How does an antibody hold a surface where hydrophobic side chains on strands lie beside loops offering a carboxylate, an amide and exposed backbone? It has to cover the nonpolar patch while supplying partners for the polar groups it takes away from water. That is the problem posed by this site on RelE, the mRNA-degrading endonuclease of a RelBE toxin-antitoxin system from Bacillota.

Target sequence: MSYKIVLEKPAVKFLQKQPQAQRERLLRAIQGLPDNGDIKPMSGHSNLFRLRVGSYRVIYTIEGILLIVRVLTIGNRGDVYK

Starting antibody Fv: VH: QVQLTESGPGLVAPSQSLSITCTVSGFSLTDKEVHWVRQPPGKGLEWLVVIKDSGSTNYNSALKSRLSISKDNSKSQVFLKMNSLQTDDTAMYYCARQNPMNYWGQGTTLTVSS VL: DIELTQSPATLSVTPGDSVSLSCRASQSVDRELHWYQQKSHESPRLLIKYVWVPMSGIPSRFSGSGSGTDFTLSINSVETEDFGMYFCQQSLNWPHTFGGGTKLEIK

Predicted structure:
């Protein structure tokens, strides 16, 4: 069984604002989740993870029973931690 | 598709050196780190060394005096060298990608014997 | 170095049994604990990372739990393809280390 990837509205809006090349780069990286990528668990959150893509950060959750990767937000370094 | 393939000498005499190559495809060595892990026959796994995408390295301290790792990004190859081989260095040697290691080669057997 | 102690060393079961494999760390590894399966004559396969995150394609009968120093891999209703070796591995500190393994075998 494989993971389903769901993009929340803030992530979709961020992607729509990016140049085409960067949007494609981000989408390829997101499609590799959760197996691939420069990933770290986020401190203080048992369920939050961060994927690094160059200067971008992708914040997501994993629903391990349902096999869902839910992308909550995307931003540049520093901006997504607010 | 991601693939790693180890190649090495198979049989080496004690006191000589090991040189084994990990050839990778489906990803760039400028993007992903590669680890070496060995497994003596019938025994567990021992982590040896990593070479990171940047080229920086971390070695298993117990073996650091005998190990060196390098890579050629353009050839998609990672090289492991181990000096002063003894019979207890006999093992299957694996290269693997990423932390934690999500892709492994098939391994190459090294036998150290007179 | 962080030592990982796996128990039991061997676990003999009948298909359909549910089992738990233990991994204990000599100091906290936080959530940087991963589980691998190795079948005869095969390379290790990453099953579960960061304690509980299943890798793609892993059967749902596998689950992980624990934190800090005590971790468990659970297999609900063991199937014949599950027999083999299981290793835990920590990635918090250099050098990375593996446990000694648990052999899951048919009774």
């Amino acid at each position: 069984m494989s993971y389903k990837i769901v993009l929340e509205k803030p992530a979709v809006k961020f992607l729509q604002k990016q140049p085409q090349a960067q949007r494609e780069r981000l989408l390829r990286a997101i499609q590799g989740l959760p197996d691939n990528g420069d990933i770290k668990p986020m401190s203080g959150h048992s369920n939050l993870f961060r994927l690094r893509v160059g200067s971008y950060r992708v914040i997501y959750t994993i629903e391990g029973i349902l096999l869902i990767v839910r992308v909550l937000t995307i931003g540049n370094r520093g901006d997504v931690y607010k | 598709q991601v693939q790693l393939t180890e190649s090495g000498p198979g049989l080496v005499a004690p006191s000589q050196s090991l040189s084994i190559t990990c050839t990778v495809s489906g990803f760039s060595l400028t993007d992903k780190e590669v680890h070496w892990v060995r497994q003596p026959p019938g025994k567990g796994l021992e982590w040896l060394v990593v070479i990171k995408d940047s080229g920086s390295t971390n070695y298993n301290s117990a073996l650091k005096s005998r190990l060196s790792i390098s890579k050629d990004n353009s050839k998609s190859q990672v090289f492991l060298k181990m000096n002063s081989l003894q019979t207890d260095d006999t093992a299957m040697y694996y290269c693997a990608r990423q932390n934690p290691m999500n892709y492994w080669g098939q391994g190459t057997t090294l036998t150290v014997s007179s | 170095d962080i030592e990982l102690t796996q128990s039991p060393a061997t676990l003999s079961v009948t298909p359909g049994d549910s089992v738990s494999l233990s991994c204990r760390a000599s100091q906290s590894v936080d959530r940087e604990l991963h589980w691998y399966q190795q079948k005869s004559h095969e390379s290790p396969r990453l099953l579960i990372k960061y304690v509980w995150v299943p890798m793609s394609g892993i059967p749902s009968r596998f689950s992980g739990s624990g934190s800090g120093t005590d971790f468990t891999l659970s297999i609900n209703s063991v199937e014949t393809e599950d027999f083999g070796m299981y290793f835990c591995q920590q990635s918090l500190n250099w050098p990375h280390t593996f446990g000694g393994g648990t052999k899951l075998e048919i009774k």

All structures and binding outcomes here are computed predictions, not measurements. Binder residues are marked VH or VL, unmarked residues belong to the target, and numbering runs sequentially along each chain. Each round is compared with the parent, the best design so far, which changes only when a variant improves on it.

Q: VH Arg97 hydrogen-bonds to target Asn36, which VH Tyr103 grazes, and VL Lys49 bonds to the backbone of Pro34 and Asp35. What follows from VH Arg97→Tyr, VH Tyr103→Arg and VL Lys49→Ser?

A: The set is predicted to be strongly deleterious. No reliable complex emerges. Serine is probably too short to replace the lysine's bonds, but any of the substitutions could be responsible.

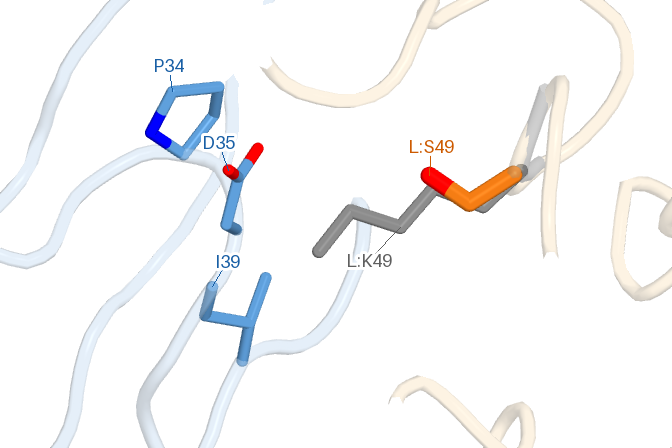
VL Lys49→Ser, overlaid on the parent's pose, with the old side chain gray, the new one orange and target Pro34, Asp35 and Ile39 blue. Only one of the repeated predictions is pictured each time, with dashes for its possible hydrogen bonds; only those that persist from model to model count as bonds in the text.

Q: VH Gln98 bonds to the Asp35 backbone, VL Trp52 lies against Asn47, Phe49 and Ile62, and VL Met55 rests on Asp35. How do VH Gln98→Gly, VL Trp52→Phe and VL Met55→Leu fare?

A: They come out behind in the prediction. Glycine makes no lasting contact, phenylalanine trades Ile62 for Ser46, and leucine stays on Asp35. The lost bond or the smaller ring may explain the cost.

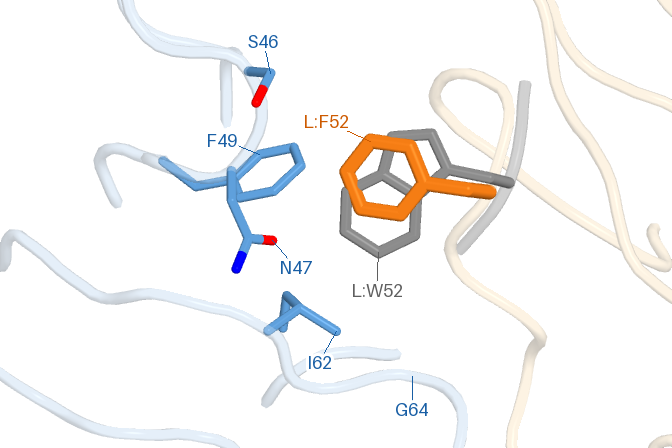
VL Trp52→Phe beside target Ser46, Asn47, Phe49 and Ile62.

Q: VL Arg31 hydrogen-bonds to the backbone of Met42, His45 and Ser46. What does VL Arg31→Gln do?

A: It is predicted to be neutral, so the parent stays. Glutamine keeps only the Ser46 bond, suggesting that arginine's other bonds add little over hydration by water.

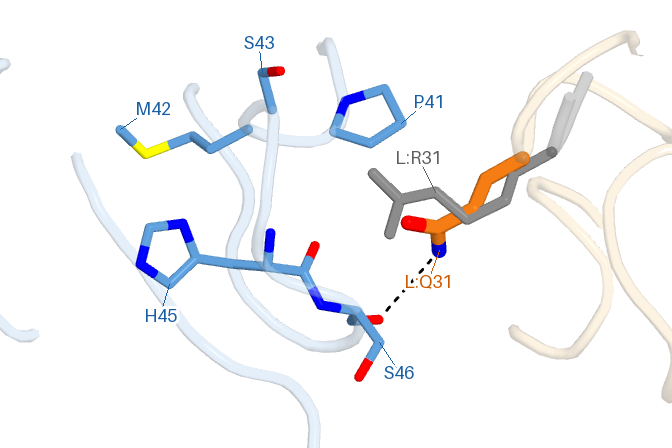
VL Arg31→Gln near target Met42, His45 and Ser46.

Q: VH Asn102 hydrogen-bonds to Asn36 and the Asp35 backbone. What is the effect of VH Asn102→Asp?

A: It is predicted to weaken binding. Aspartate only brushes those residues, and VH Gln98 also loses its bond to Asp35. A likely cause is the negative charge placed near the target's own carboxylate.

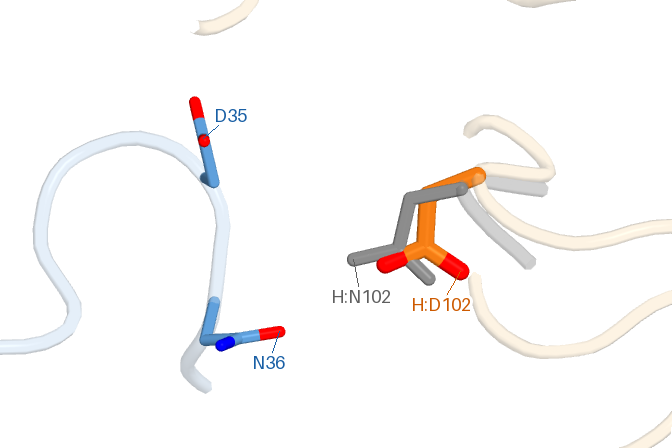
VH Asn102→Asp beside target Asp35 and Asn36.

Q: With the same bonds to Asp35 and Asn36 at stake, what about VH Asn102→Ile?

A: The prediction is about level, and the parent is retained. Isoleucine packs against Asp35 without hydrogen bonding. Packing can apparently replace these bonds, which supports charge as aspartate's problem.

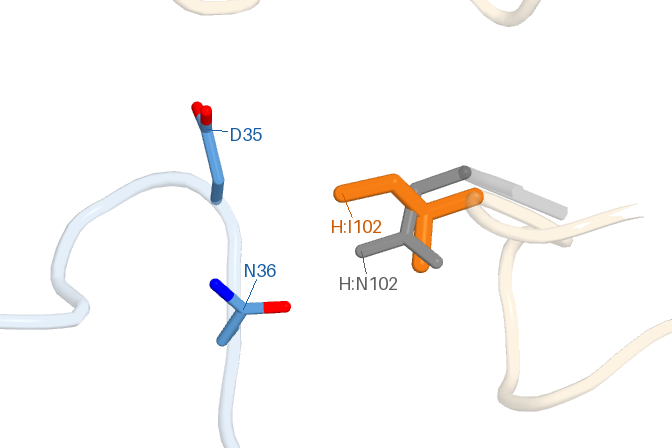
VH Asn102→Ile beside target Asp35 and Asn36.

Q: VH Gln98 and VL Met55 both contact Asp35, while VL Arg31 bonds to the loop around His45. What happens with VH Gln98→Tyr, VL Arg31→Ile and VL Met55→Lys?

A: The variant falls far behind in the prediction. Its placement on the target is uncertain, so contacts cannot explain the loss.

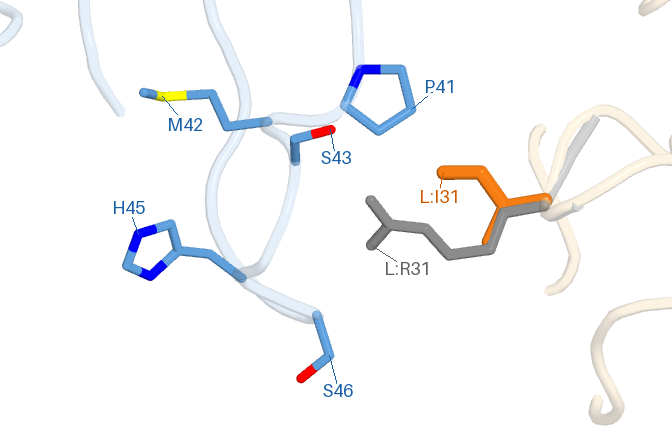
VL Arg31→Ile, overlaid on the parent's pose, near target Met42, His45 and Ser46.

Q: VL Val53, in CDR-L2, sits against the hydrophobic strand residues Phe49 and Ile62. How does VL Val53→Phe fare?

A: It is predicted to weaken binding greatly. No dependable binding arrangement is found. The space that suits valine is probably too tight for a phenyl ring, however compatible its chemistry.

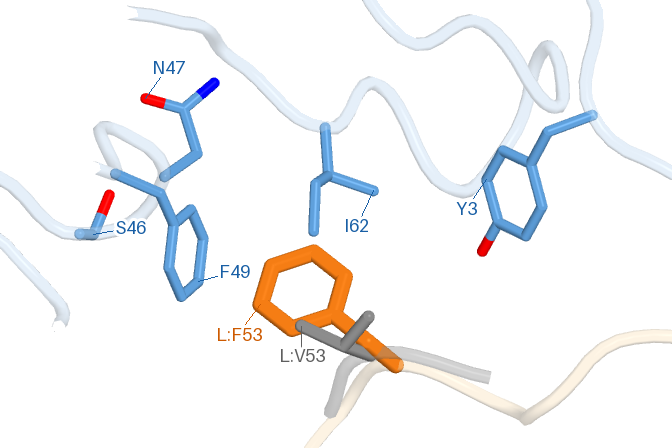
VL Val53→Phe with target Tyr3, Phe49 and Ile62.

Q: VH Arg97 bonds to Asn36, VL Val53 meets Phe49 and Ile62, and the VL Pro54 backbone bonds to Tyr3. What comes of VH Arg97→Leu, VL Val53→Phe and VL Pro54→Val?

A: The combination is predicted to be strongly deleterious. The complex is again unresolved. The phenylalanine could account for this alone, so little is learned about its companions.

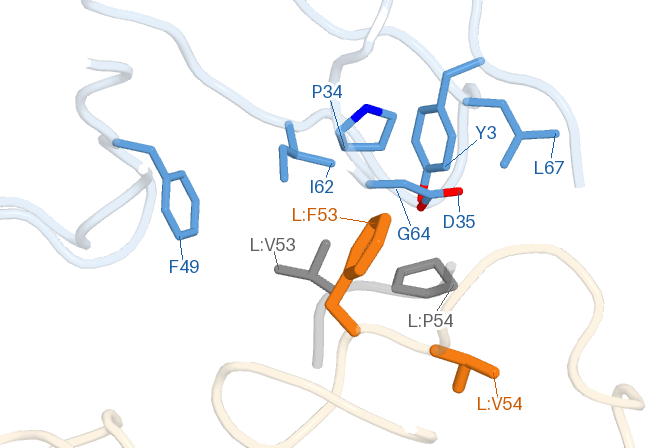
VL Val53→Phe and VL Pro54→Val near target Tyr3, Pro34, Phe49 and Ile62.

Q: VH Tyr103 skims Asn36, VL Arg31 bonds to the His45 loop, and VL Tyr50 leans on Pro41. What do VH Tyr103→Leu, VL Arg31→His and VL Tyr50→Met bring?

A: They come out far behind in the prediction. The binder has no trustworthy placement. Removing aromatic rings may matter, but the individual effects cannot be separated.

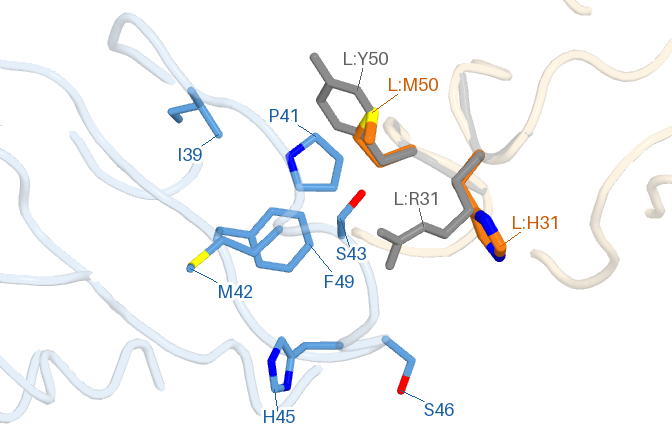
VL Arg31→His and VL Tyr50→Met, overlaid on the parent's pose, near target Pro41, His45 and Phe49.

Q: VL Arg31 bonds to the His45 loop, VL Glu32 has no regular partner, and VL Ser56 bonds to Asp35 through backbone and side chain. What about VL Arg31→Gln, VL Glu32→Tyr and VL Ser56→Asn?

A: The set is predicted to be beneficial and becomes the parent. Glutamine makes only glancing contacts, while tyrosine settles on Pro41. Asparagine keeps the backbone-mediated bond to Asp35, meets Ser2 and bonds to the Tyr3 backbone. Since glutamine alone is neutral, the gain probably comes from one or both of the others.

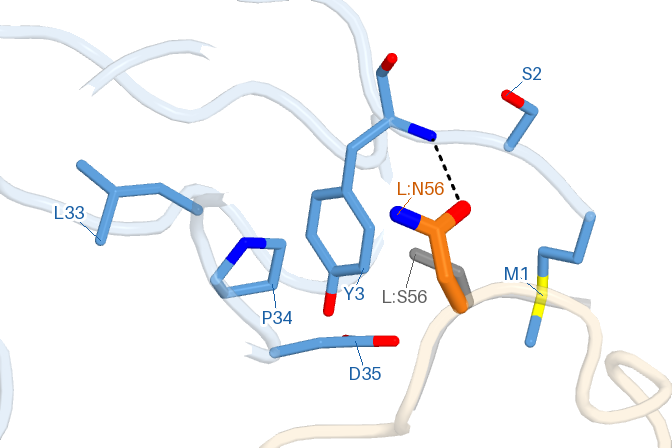
VL Ser56→Asn among target Ser2, Tyr3 and Asp35.

Q: VL Gln31 now brushes Pro41, His45 and Ser46, and VL Asn56 engages Ser2, Tyr3 and Asp35. What follows from VL Gln31→Ser with VL Asn56→Tyr?

A: The pair is predicted to weaken binding sharply. No convincing complex results. Tyrosine may be too bulky for the amide's polar niche, though it is not tested alone.

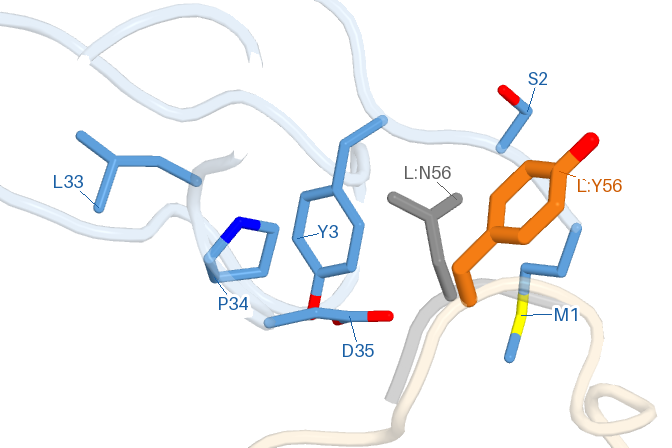
VL Asn56→Tyr, overlaid on the parent's pose, near target Ser2, Tyr3 and Asp35.

Q: VH Asn102 bonds to Asp35 and Asn36, and VL Met55 lies against Asp35. How do VH Asn102→His and VL Met55→Leu fare?

A: They come out ahead in the prediction, and both are carried forward. Histidine touches Asp35 and Asn36 only lightly, and leucine preserves the packing. Elsewhere, VH Tyr103 now packs against Asn36 and hydrogen-bonds to it, and VL Asn56 gains a side-chain bond to Asp35. The benefit may therefore be indirect, through better seating of neighbours.

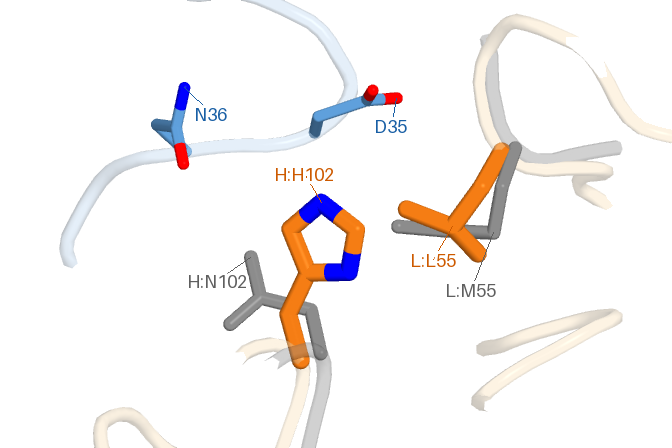
VH Asn102→His and VL Met55→Leu around target Asp35 and Asn36.

Q: VH Tyr103, in CDR-H3, offers Asn36 both packing and a hydrogen bond. What does VH Tyr103→Asn do?

A: It is predicted to be highly deleterious. Asparagine has no persistent contact, presumably for lack of reach. VH His102 gains packing and a hydrogen bond at Asp35, but these do not compensate.

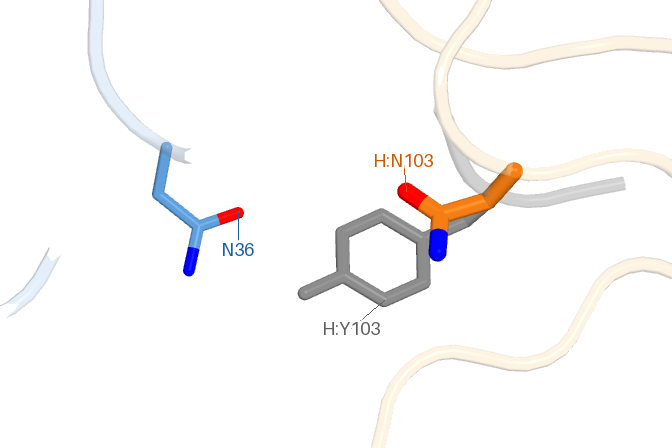
VH Tyr103→Asn beside target Asn36.

Q: VL Tyr32, in CDR-L1, rests on Pro41. What is the effect of VL Tyr32→Val?

A: The variant lands far behind in the prediction. Valine scarcely reaches Pro41. Aromatic faces pair well with proline rings, and a small hydrophobic group seems a poor substitute.

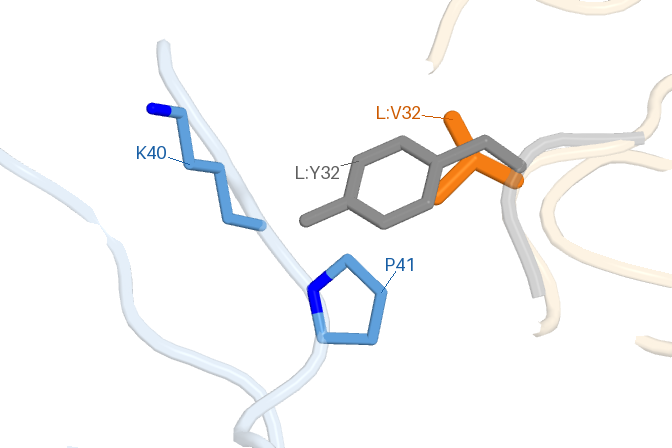
VL Tyr32→Val beside target Lys40 and Pro41.

Q: VH Gln98 bonds to the Asp35 backbone. VL Trp52 and VL Val53 cover Phe49 and Ile62, with the tryptophan also meeting Asn47 and bonding to the Ser46 backbone. What happens with VH Gln98→Glu, VL Trp52→Val and VL Val53→Ile?

A: Binding is predicted to weaken greatly. Glutamate only grazes Asp35 and Asn36, valine retains just Phe49, and isoleucine adds Pro34. Some packing appears elsewhere, but VH Tyr103 stops packing against Asn36 and VL Gly57 loses its backbone bond to Met1. Charge repulsion and loss of the indole are both plausible causes.

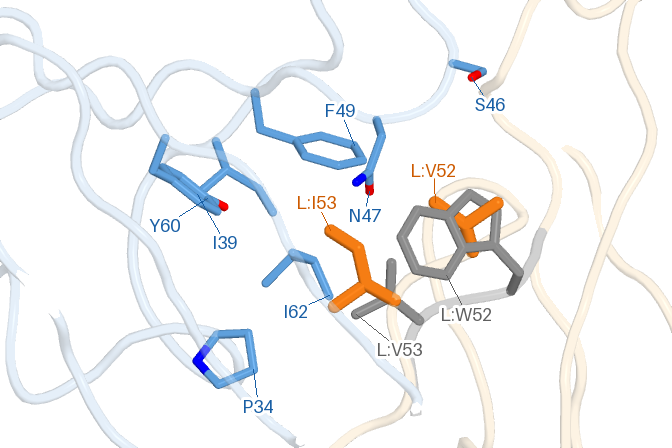
VL Trp52→Val and VL Val53→Ile near target Pro34, Asn47, Phe49 and Ile62.

Q: In the current parent, VL Tyr50 lies against Pro41 and Phe49 and bonds to the Ile39 backbone. How does VL Tyr50→Leu fare?

A: It is predicted to be strongly deleterious. The binder can no longer be placed with confidence. Branched leucine may be unable to reproduce the packing of a flat ring.

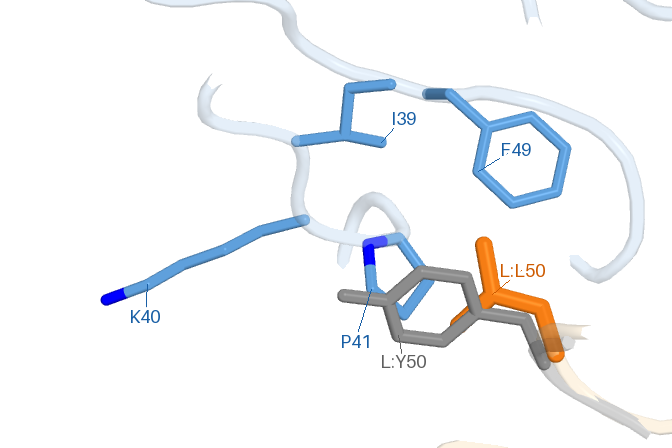
VL Tyr50→Leu, overlaid on the parent's pose, near target Ile39, Pro41 and Phe49.

Q: VH Asp53 forms a salt bridge with target Arg52, VL Trp52 covers Asn47, Phe49 and Ile62, and VL Asn56 bonds to Tyr3 and Asp35. What comes of VH Asp53→Gly, VL Trp52→Tyr and VL Asn56→Phe?

A: The prediction puts them far behind. There is no reliable structure to interpret. The result fits a dislike of rings at VL position 56, but losing the salt bridge or the indole could also contribute.

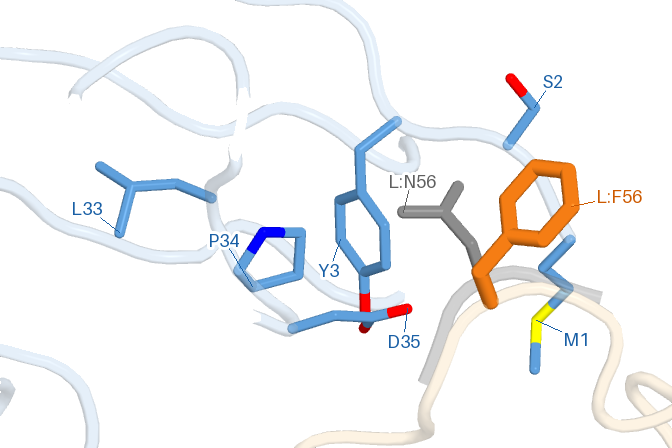
VL Asn56→Phe among target Ser2, Tyr3 and Asp35.

Q: VL Tyr50 still contacts Pro41 and Phe49 and bonds to the Ile39 backbone. How does VL Tyr50→Phe fare?

A: It is predicted to strengthen binding and is kept. Phenylalanine gives up the hydrogen bond and packs against Ile39, Pro41 and Phe49. Together with the leucine result, this suggests that the ring is what matters, and that the hydroxyl's bond does not repay the cost of shedding water.

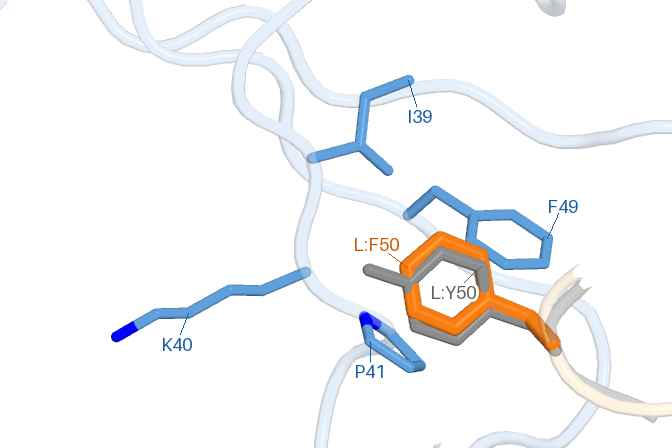
VL Tyr50→Phe near target Ile39, Pro41 and Phe49.

This variant is the best overall and comes out far ahead of the start in the prediction, with a confidently modelled interface. It carries VH Asn102→His together with VL Arg31→Gln, VL Glu32→Tyr, VL Tyr50→Phe, VL Met55→Leu and VL Ser56→Asn.

Final design: VH: QVQLTESGPGLVAPSQSLSITCTVSGFSLTDKEVHWVRQPPGKGLEWLVVIKDSGSTNYNSALKSRLSISKDNSKSQVFLKMNSLQTDDTAMYYCARQNPMHYWGQGTTLTVSS VL: DIELTQSPATLSVTPGDSVSLSCRASQSVDQYLHWYQQKSHESPRLLIKFVWVPLNGIPSRFSGSGSGTDFTLSINSVETEDFGMYFCQQSLNWPHTFGGGTKLEIK

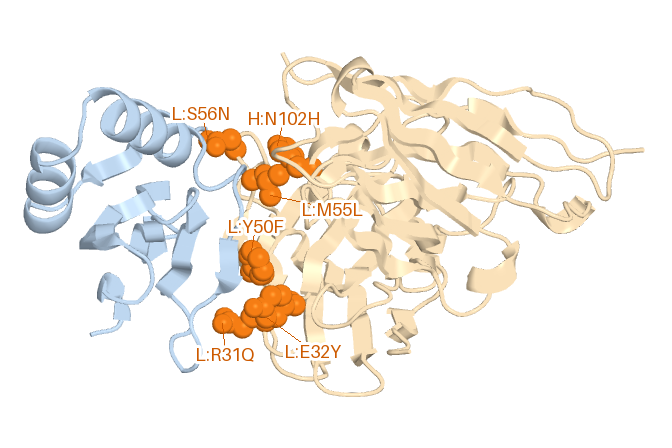
The final complex, with the target pale blue, the binder pale orange and side chains that differ from the start as orange spheres.

On the nonpolar part of this target, the predictions favor aromatic cover from VL. The clearest cases are VL Tyr32 on Pro41 and VL Phe50 across Ile39, Pro41 and Phe49. Beside them, Phe49 and Ile62 take a compact residue, VL Val53, and a broad one, VL Trp52, although the tryptophan is never varied alone.

Around the Asp35 and Asn36 loop, the predictions favor the reach of VH Tyr103, and the best design retains bonds to the target backbone from VH Gln98 and VL Lys49. A small polar residue, VL Asn56, links Asp35 to Tyr3, while the backbones of VL Pro54 and VL Gly57 hold the target's N-terminal segment. VH His102 and VL Leu55 are favored as a pair, and VL position 31 can give up hydrogen bonds at little predicted cost.

The changes to avoid are negative charge beside Asp35, a bulky ring at VL position 53 and probably at VL position 56, and smaller nonaromatic replacements for the rings at VL positions 32 and 50 or VH position 103.